# A minibinder at the surface of molybdopterin synthase

The target, a bacterial molybdopterin synthase catalytic subunit: MMTQHLSTEKIDVMALWKQAHHPEAGGVVLFSGVVRNNHQGKEVSHLSYEAAEQMANKMIAALLDEAKQRWGLQVAIAVHRLGKVSVMETAVVVITAAAHREEAYEANQDIIDRIKHHVPLWKCEHFVDGERAWGGHCSCQQK

The starting design, a 64-residue minibinder: DEDYEAYRVYLSRNGRYASKDGERISWEELDRLVAGQSNVRFEIFDDPDGDYVVIVVYLERRRR

The site includes a target helix carrying Gln54, Met55, Lys58 and Met59, a stretch from His117 to Trp122, and a loop around His137. The binder meets it with a sheet, a helix and their connecting loops. Every structure and outcome here comes from computation, so each is plausible but untested by experiment.

Each mutant is made from the running best and compared with it, beginning with the starting design. Swaps carry forward only when the prediction improves.

## The methionine patch and the binder helix

Binder Ile55, on the fourth strand, rests against target Met55 and Met59. How would p.Ile55Asn change the interaction with the target?

Prediction: It would greatly weaken it. The binder shifts, and Asn55 keeps target Met59, loses Met55 and hydrogen bonds to the His118 backbone. Binder Arg16 also finds new backbone partners. These bonds probably cannot repay the cost of putting a polar amide against greasy methionines.

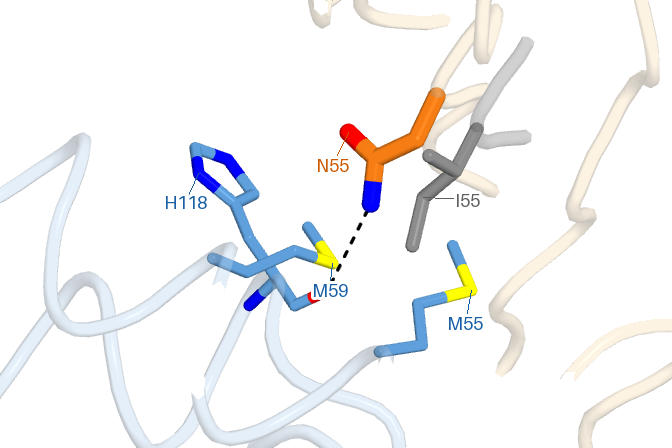
The p.Ile55Asn swap, with the old side chain gray, the new one orange, and target Met55, Met59 and His118 blue. These views use one predicted model apiece and draw its polar contacts as dashes; only those that persist from model to model count as bonds in the text.

Trp27, on the binder helix, lies against target Ala52, Pro120 and Trp122. Is p.Trp27Ala expected to be a gain-of-affinity swap?

Prediction: No, modelled affinity is about the same. Ala27 reaches only target Ala52, but the pose adjusts, bringing binder Leu11 to target Pro120 and binder Leu30 to target Ala52 and Met55. Although a few other contacts lapse, the leucines seem to cover for the missing ring.

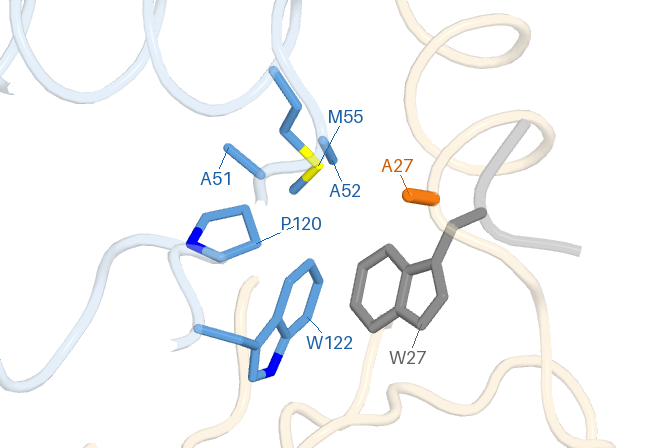
The p.Trp27Ala swap beside target Ala52, Met55, Pro120 and Trp122.

Further along that helix, binder Val34 touches target Gln54 and Lys58. What change in predicted affinity results from p.Val34Tyr?

Prediction: Predicted affinity falls steeply. The binder cannot be placed reliably, leaving no new contacts to interpret. A tyrosine ring may simply be too large for the space between the binder and target helices.

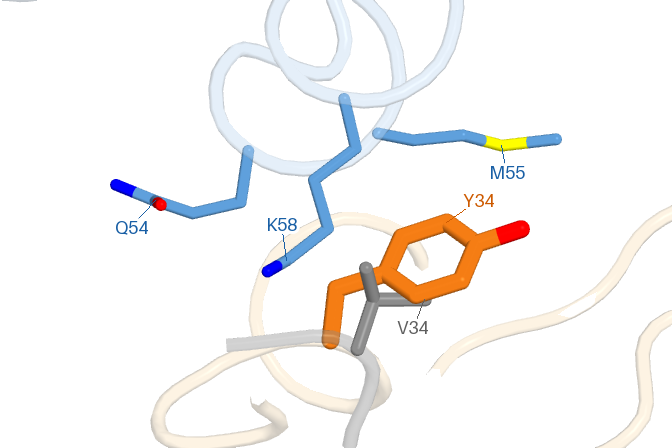
The p.Val34Tyr swap with target Gln54, Met55 and Lys58.

## The histidine pair and the rim

Binder Val53, on the fourth strand, sits against target His118. How would p.Val53Tyr change the interaction?

Prediction: It would weaken it severely. Tyr53 contacts target His117 and His118 and hydrogen bonds to the backbone of both, while binder Asp46 loses its bond and packing with His118. The ring appears to crowd out an existing partner, so its new bonds come at a price.

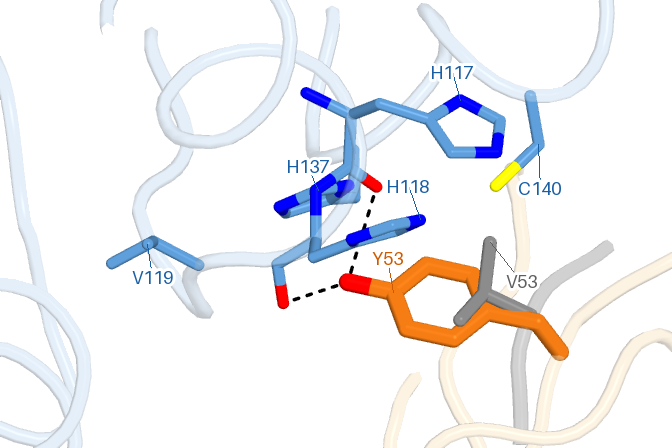
The p.Val53Tyr swap near target His117, His118 and Val119.

Binder loop residue Arg13 grazes target Gly136 and Ser139. Ala35 on the binder helix meets target Gln54, and Ile44 on the third strand meets target His118. Does p.Arg13Lys + p.Ala35Ile + p.Ile44Leu bring a predicted gain in affinity?

Prediction: No, computed affinity drops sharply, and no trustworthy arrangement of the complex emerges. Isoleucine adds branched bulk to the helix, and leucine reshapes a strand contact. Either could disturb the fit, but this mutant cannot separate the three swaps.

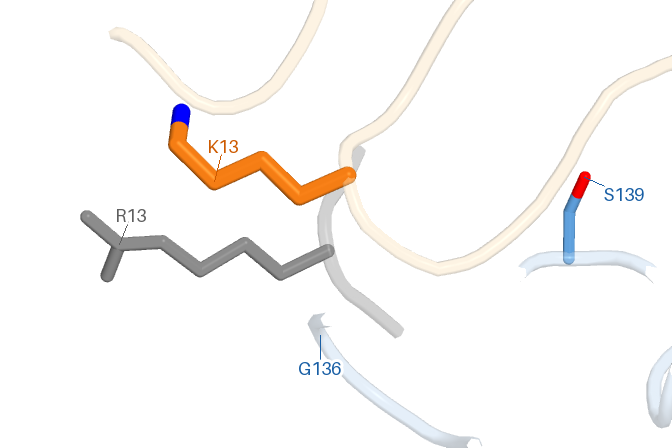
The p.Arg13Lys swap beside target Gly136 and Ser139.

Now take binder Arg13 alone, with its faint contacts to target Gly136 and Ser139. What happens to predicted affinity with p.Arg13Pro?

Prediction: It holds roughly steady. Pro13 just brushes target Cys138. Tolerance of so drastic a swap suggests that this side chain contributes little, and that the mild lysine swap is an unlikely cause of the previous loss.

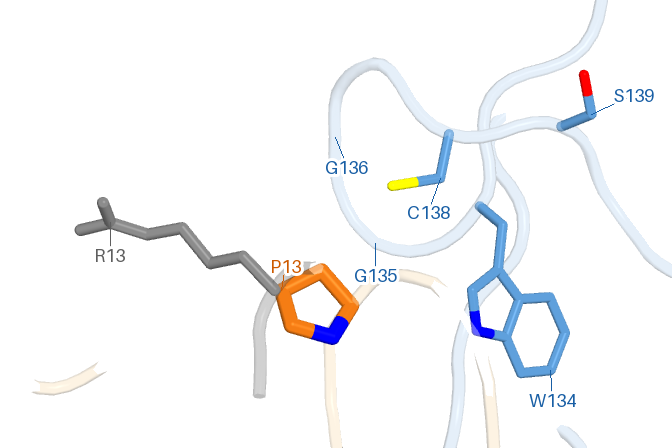
The p.Arg13Pro swap near target Gly136, Cys138 and Ser139.

Binder Ala35, near the end of the helix, leans on target Gln54. How would p.Ala35Gly alter the interaction?

Prediction: It would strengthen it, and this mutant becomes the running best. Gly35 only skims target Gln54 and Lys58. Binder Arg16 gains a salt bridge to target Glu50, and binder Val34 reaches target Met55, while binder Val53 eases off target His118. Removing the methyl group may let the helix settle more comfortably, which would also fit the poor showing of the mutant containing Ile35.

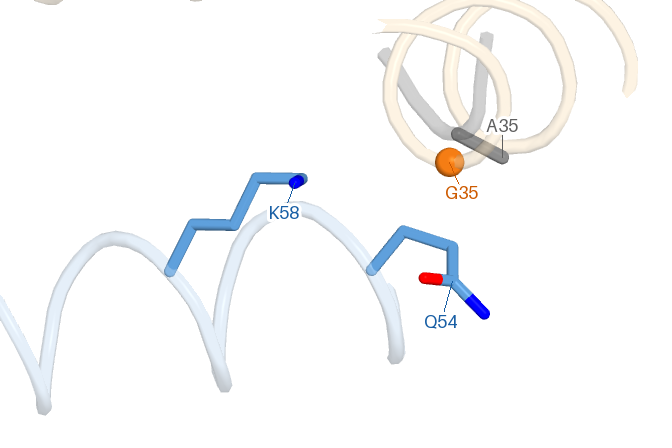
The p.Ala35Gly swap opposite target Gln54 and Lys58.

## Around target Trp122 and the binder's second strand

Binder loop residue Arg16 now pairs with target Glu50 and lies against Trp122. Binder Ala18, on the second strand, has no lasting target contact, and binder Ile44 touches target Met59 and His118. Is p.Arg16Gly + p.Ala18Leu + p.Ile44Ala expected to gain affinity?

Prediction: No, it reduces modelled affinity. The pose moves, neither Gly16 nor Leu18 engages the target, and Ala44 keeps only His118. Binder Val9 and Val40 also lose target Met55 and Lys58, respectively. Thinner packing along the target helix is a plausible cause, though no single swap is isolated.

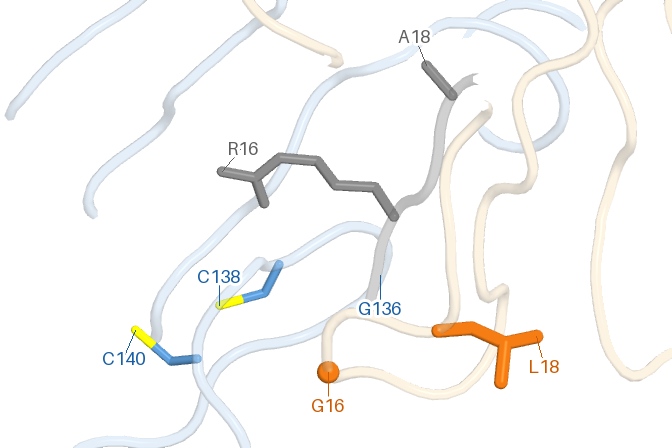
The p.Arg16Gly + p.Ala18Leu swaps, with the old binder laid onto the new pose, near target Gly136, Cys138 and Cys140.

Binder Tyr17, also on the second strand, has no consistent partner on the target. How does predicted affinity respond to p.Tyr17Glu?

Prediction: It falls. Glu17 finds no partner either, and binder Val53 regains target His118, so the contacts do not explain the loss. Glutamate suits strands less well than tyrosine and might unsettle the binder's own fold.

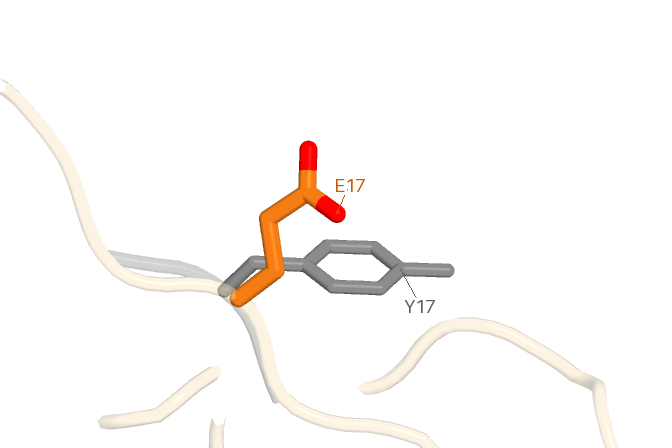
The p.Tyr17Glu swap, with no target residue near enough to draw.

Return to binder Arg16, with its salt bridge to target Glu50 and its contact with Trp122. How would p.Arg16Gly alone change the interaction?

Prediction: It likely would change its strength very little. Gly16 gives up both contacts and binder Val34 leaves target Met55, while binder Asp31 and Val53 pick up target Glu53 and His118, respectively. Salt bridges exposed to water often contribute little, as may be true here. The earlier triple's loss therefore points toward Leu18, Ala44 or the combination.

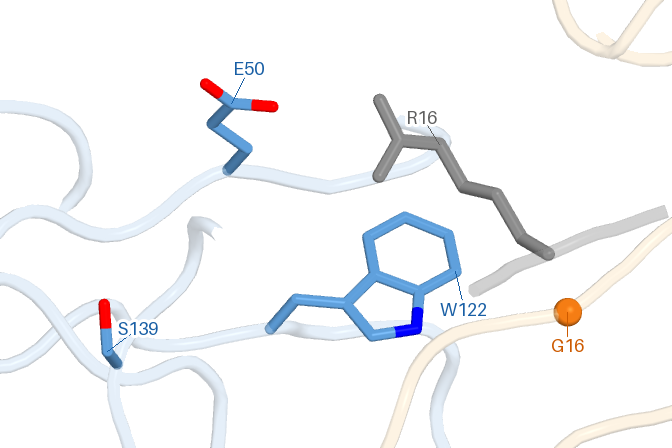
The p.Arg16Gly swap with target Glu50, Trp122 and Ser139.

In the running best, binder Trp27 contacts target Ala52 and Trp122, Asp46 on the binder's third strand hydrogen bonds to target His118, and binder Val53 grazes target His117 and His118. Does p.Trp27Phe + p.Asp46His + p.Val53Tyr improve predicted affinity?

Prediction: No, predicted affinity declines. Phe27 hardly reaches target Trp122, His46 makes no stable contact, and Tyr53 again bonds to the backbone of both target histidines. Since position 27 tolerates alanine, suspicion falls on the changes around His118. Both mutants containing Tyr53 lack the Asp46 bond, and both lose ground.

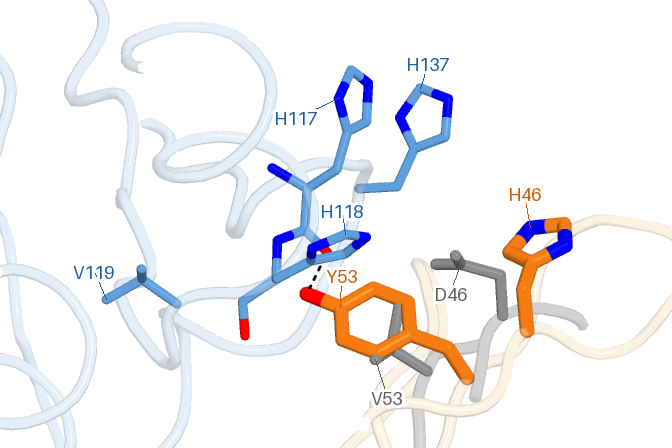
The p.Asp46His + p.Val53Tyr swaps beside target His117, His118, Val119 and His137.

Binder Glu2, in the opening loop, and Ser12, on the first strand, have no steady target partners, while Arg16 still meets target Glu50 and Trp122. What change in predicted affinity follows p.Glu2Pro + p.Ser12Pro + p.Arg16Gly?

Prediction: Predicted affinity rises, and all three swaps join the running best. Pro12 lightly touches target His137, while Pro2 and Gly16 have no lasting contacts. The changes elsewhere match those of p.Arg16Gly alone, which is about neutral. The prolines may help by restricting backbone motion, perhaps together with the glycine, but neither can be credited individually.

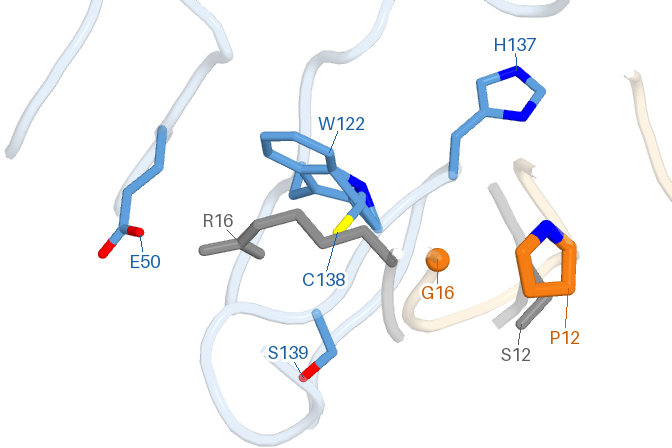
The p.Ser12Pro + p.Arg16Gly swaps near target Glu50, Trp122 and His137.

## The sheet face and its loops

Binder Leu11, on the first strand, nestles against target Pro120 and His137. How would p.Leu11Phe affect the interaction?

Prediction: It would weaken it. Phe11 keeps target Pro120 and adds His118, Val119 and Trp122, but leaves His137. The rigid ring touches more of the target, yet probably fits this space less well than the smaller leucine.

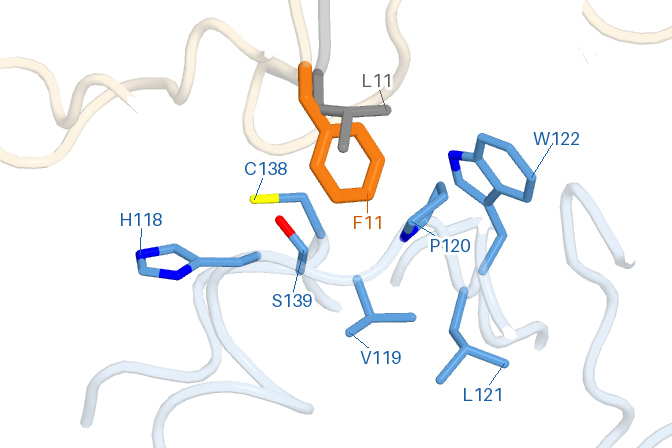
The p.Leu11Phe swap among target His118, Val119, Pro120 and Trp122.

With binder Leu11 still on target Pro120 and His137, consider also Gly36, which ends the binder helix without a regular target contact, and binder Ile44, which spans target Met59 and His118. Is p.Leu11Phe + p.Gly36Glu + p.Ile44Ala a predicted gain in affinity?

Prediction: No, computed affinity is far lower. In a shifted pose, Phe11 meets target Pro120 and Trp122, Glu36 has no partner, and Ala44 loses target Met59. Binder Val9 and Val40 lose their contacts, as in the other Ala44 mutant. That repetition hints that Ile44 helps seat the sheet, although all three swaps may contribute.

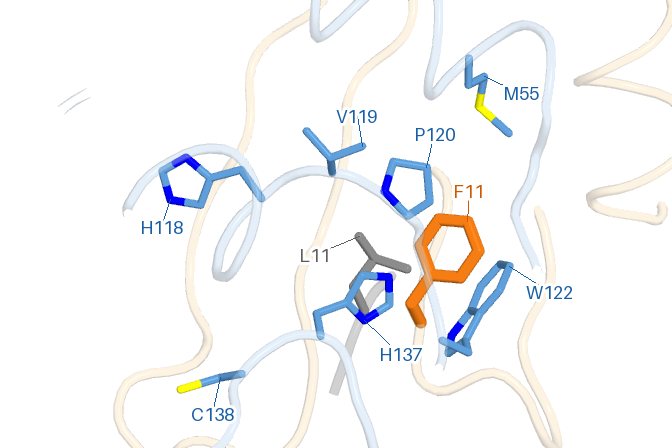
The p.Leu11Phe swap of this mutant, with target Met55, Pro120, Trp122 and His137.

Now isolate binder Ile44, lying across target Met59 and His118. What does p.Ile44Asn do to predicted affinity?

Prediction: It falls a long way. Asn44 retains only target His118, binder Asp46 loses its hold on that histidine, and binder Val57 parts from target Met55. Like alanine, asparagine fails to maintain the Met59 contact. The position seems to need hydrophobic bulk and, given the poor result for the mutant containing Leu44, perhaps isoleucine's particular shape.

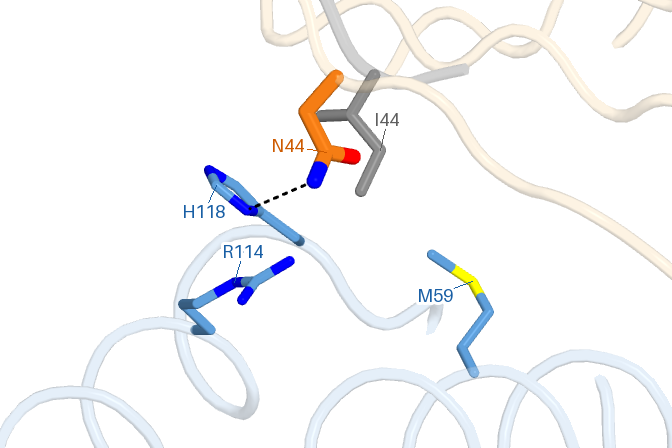
The p.Ile44Asn swap beside target Met59, Arg114 and His118.

Binder Val40, in the loop before the third strand, rests on target Lys58. How would p.Val40Pro change the interaction?

Prediction: It would weaken it greatly. Pro40 still touches Lys58, and binder Val34 gains target Met55, so the contacts offer no explanation. Proline lacks a backbone amide hydrogen and restricts backbone angles, which could strain the entry into the strand.

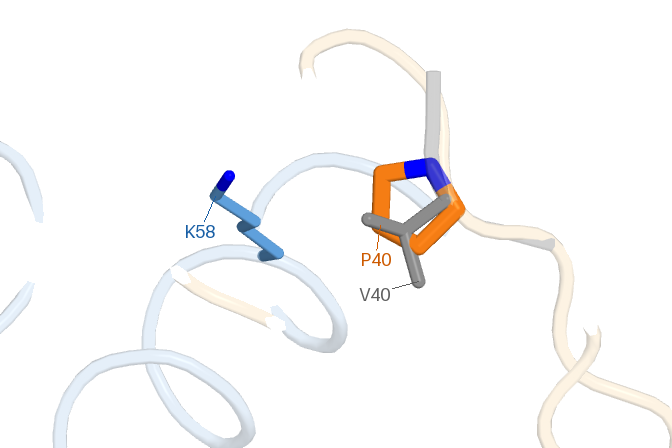
The p.Val40Pro swap next to target Lys58.

Binder Leu11 contacts target Pro120 and His137, binder Val40 contacts target Lys58, and Glu43 on the binder's third strand has no persistent partner. Is p.Leu11Phe + p.Val40Pro + p.Glu43Asp expected to raise affinity?

Prediction: No, modelled affinity drops heavily. Phe11 lies against target His118, Val119 and Pro120, Pro40 keeps Lys58, and Asp43 stays unengaged. Binder Val9 loses target Met55. Two of these swaps are unfavorable alone and probably account for the result, leaving the effect of Asp43 unknown.

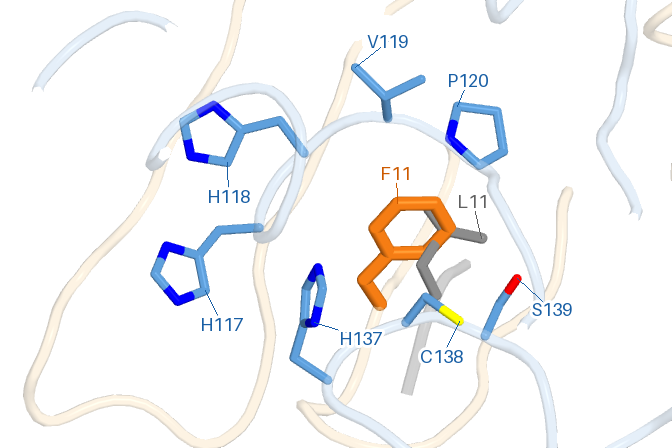
The p.Leu11Phe swap of this mutant, near target His118, Val119, Pro120 and His137.

Binder Gly15, in the loop after the first strand, hydrogen bonds through its backbone to target Trp122. What change in predicted affinity comes with p.Gly15Thr?

Prediction: Predicted affinity falls sharply. Thr15 loses that bond and makes no steady replacement, though binder Leu11, Trp27 and Val34 gain contacts. Glycine can adopt backbone angles that are difficult for branched threonine, and the loop may need them to reach Trp122.

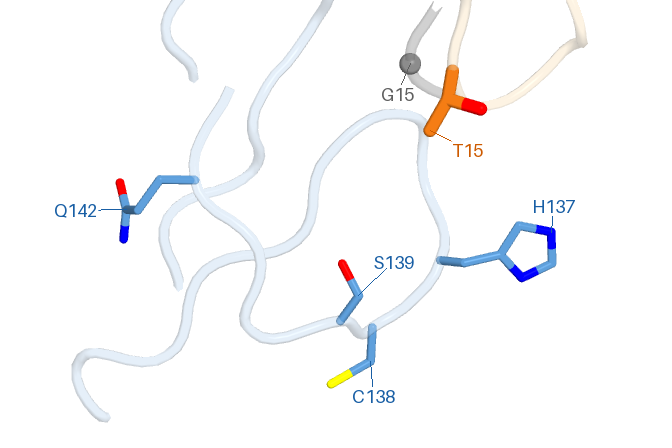
The p.Gly15Thr swap near target His137, Cys138, Ser139 and Gln142.

## The whole interface

The overall best design carries p.Glu2Pro + p.Ser12Pro + p.Arg16Gly + p.Ala35Gly. It is predicted to bind better than the starting design, and its interface is modelled with confidence.

Its sequence: DPDYEAYRVYLPRNGGYASKDGERISWEELDRLVGGQSNVRFEIFDDPDGDYVVIVVYLERRRR

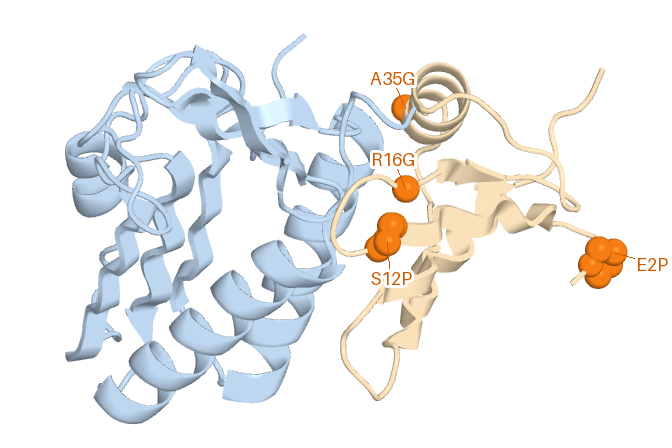
The final complex, with the target pale blue, the binder pale orange and the side chains that differ from the start as orange spheres.

The predictions favor a hydrophobic sheet face over target Met55 and Met59, supplied by binder Val9, Phe42, Ile44, Ile55 and Val57. Beside it, compact binder Val34 and Val40 meet target Lys58, while binder Leu11 covers target Pro120 and His137. Binder Val53 and Asp46 share target His118. Binder Asp31 hydrogen bonds to the backbone of target Glu53, Gln54 and Met55, and the backbone of binder Gln37 to target Lys58, although no swap tests these two binder positions.

The predictions also favor glycine at binder positions 15 and 35, and Pro2, Pro12 and Gly16 as a set. They leave some freedom at binder positions 13, 16 and 27. They argue against polar asparagine at 44 or 55, aromatic bulk at 11, 34 or 53, proline at 40 and glutamate at 17, even when such a swap adds contacts.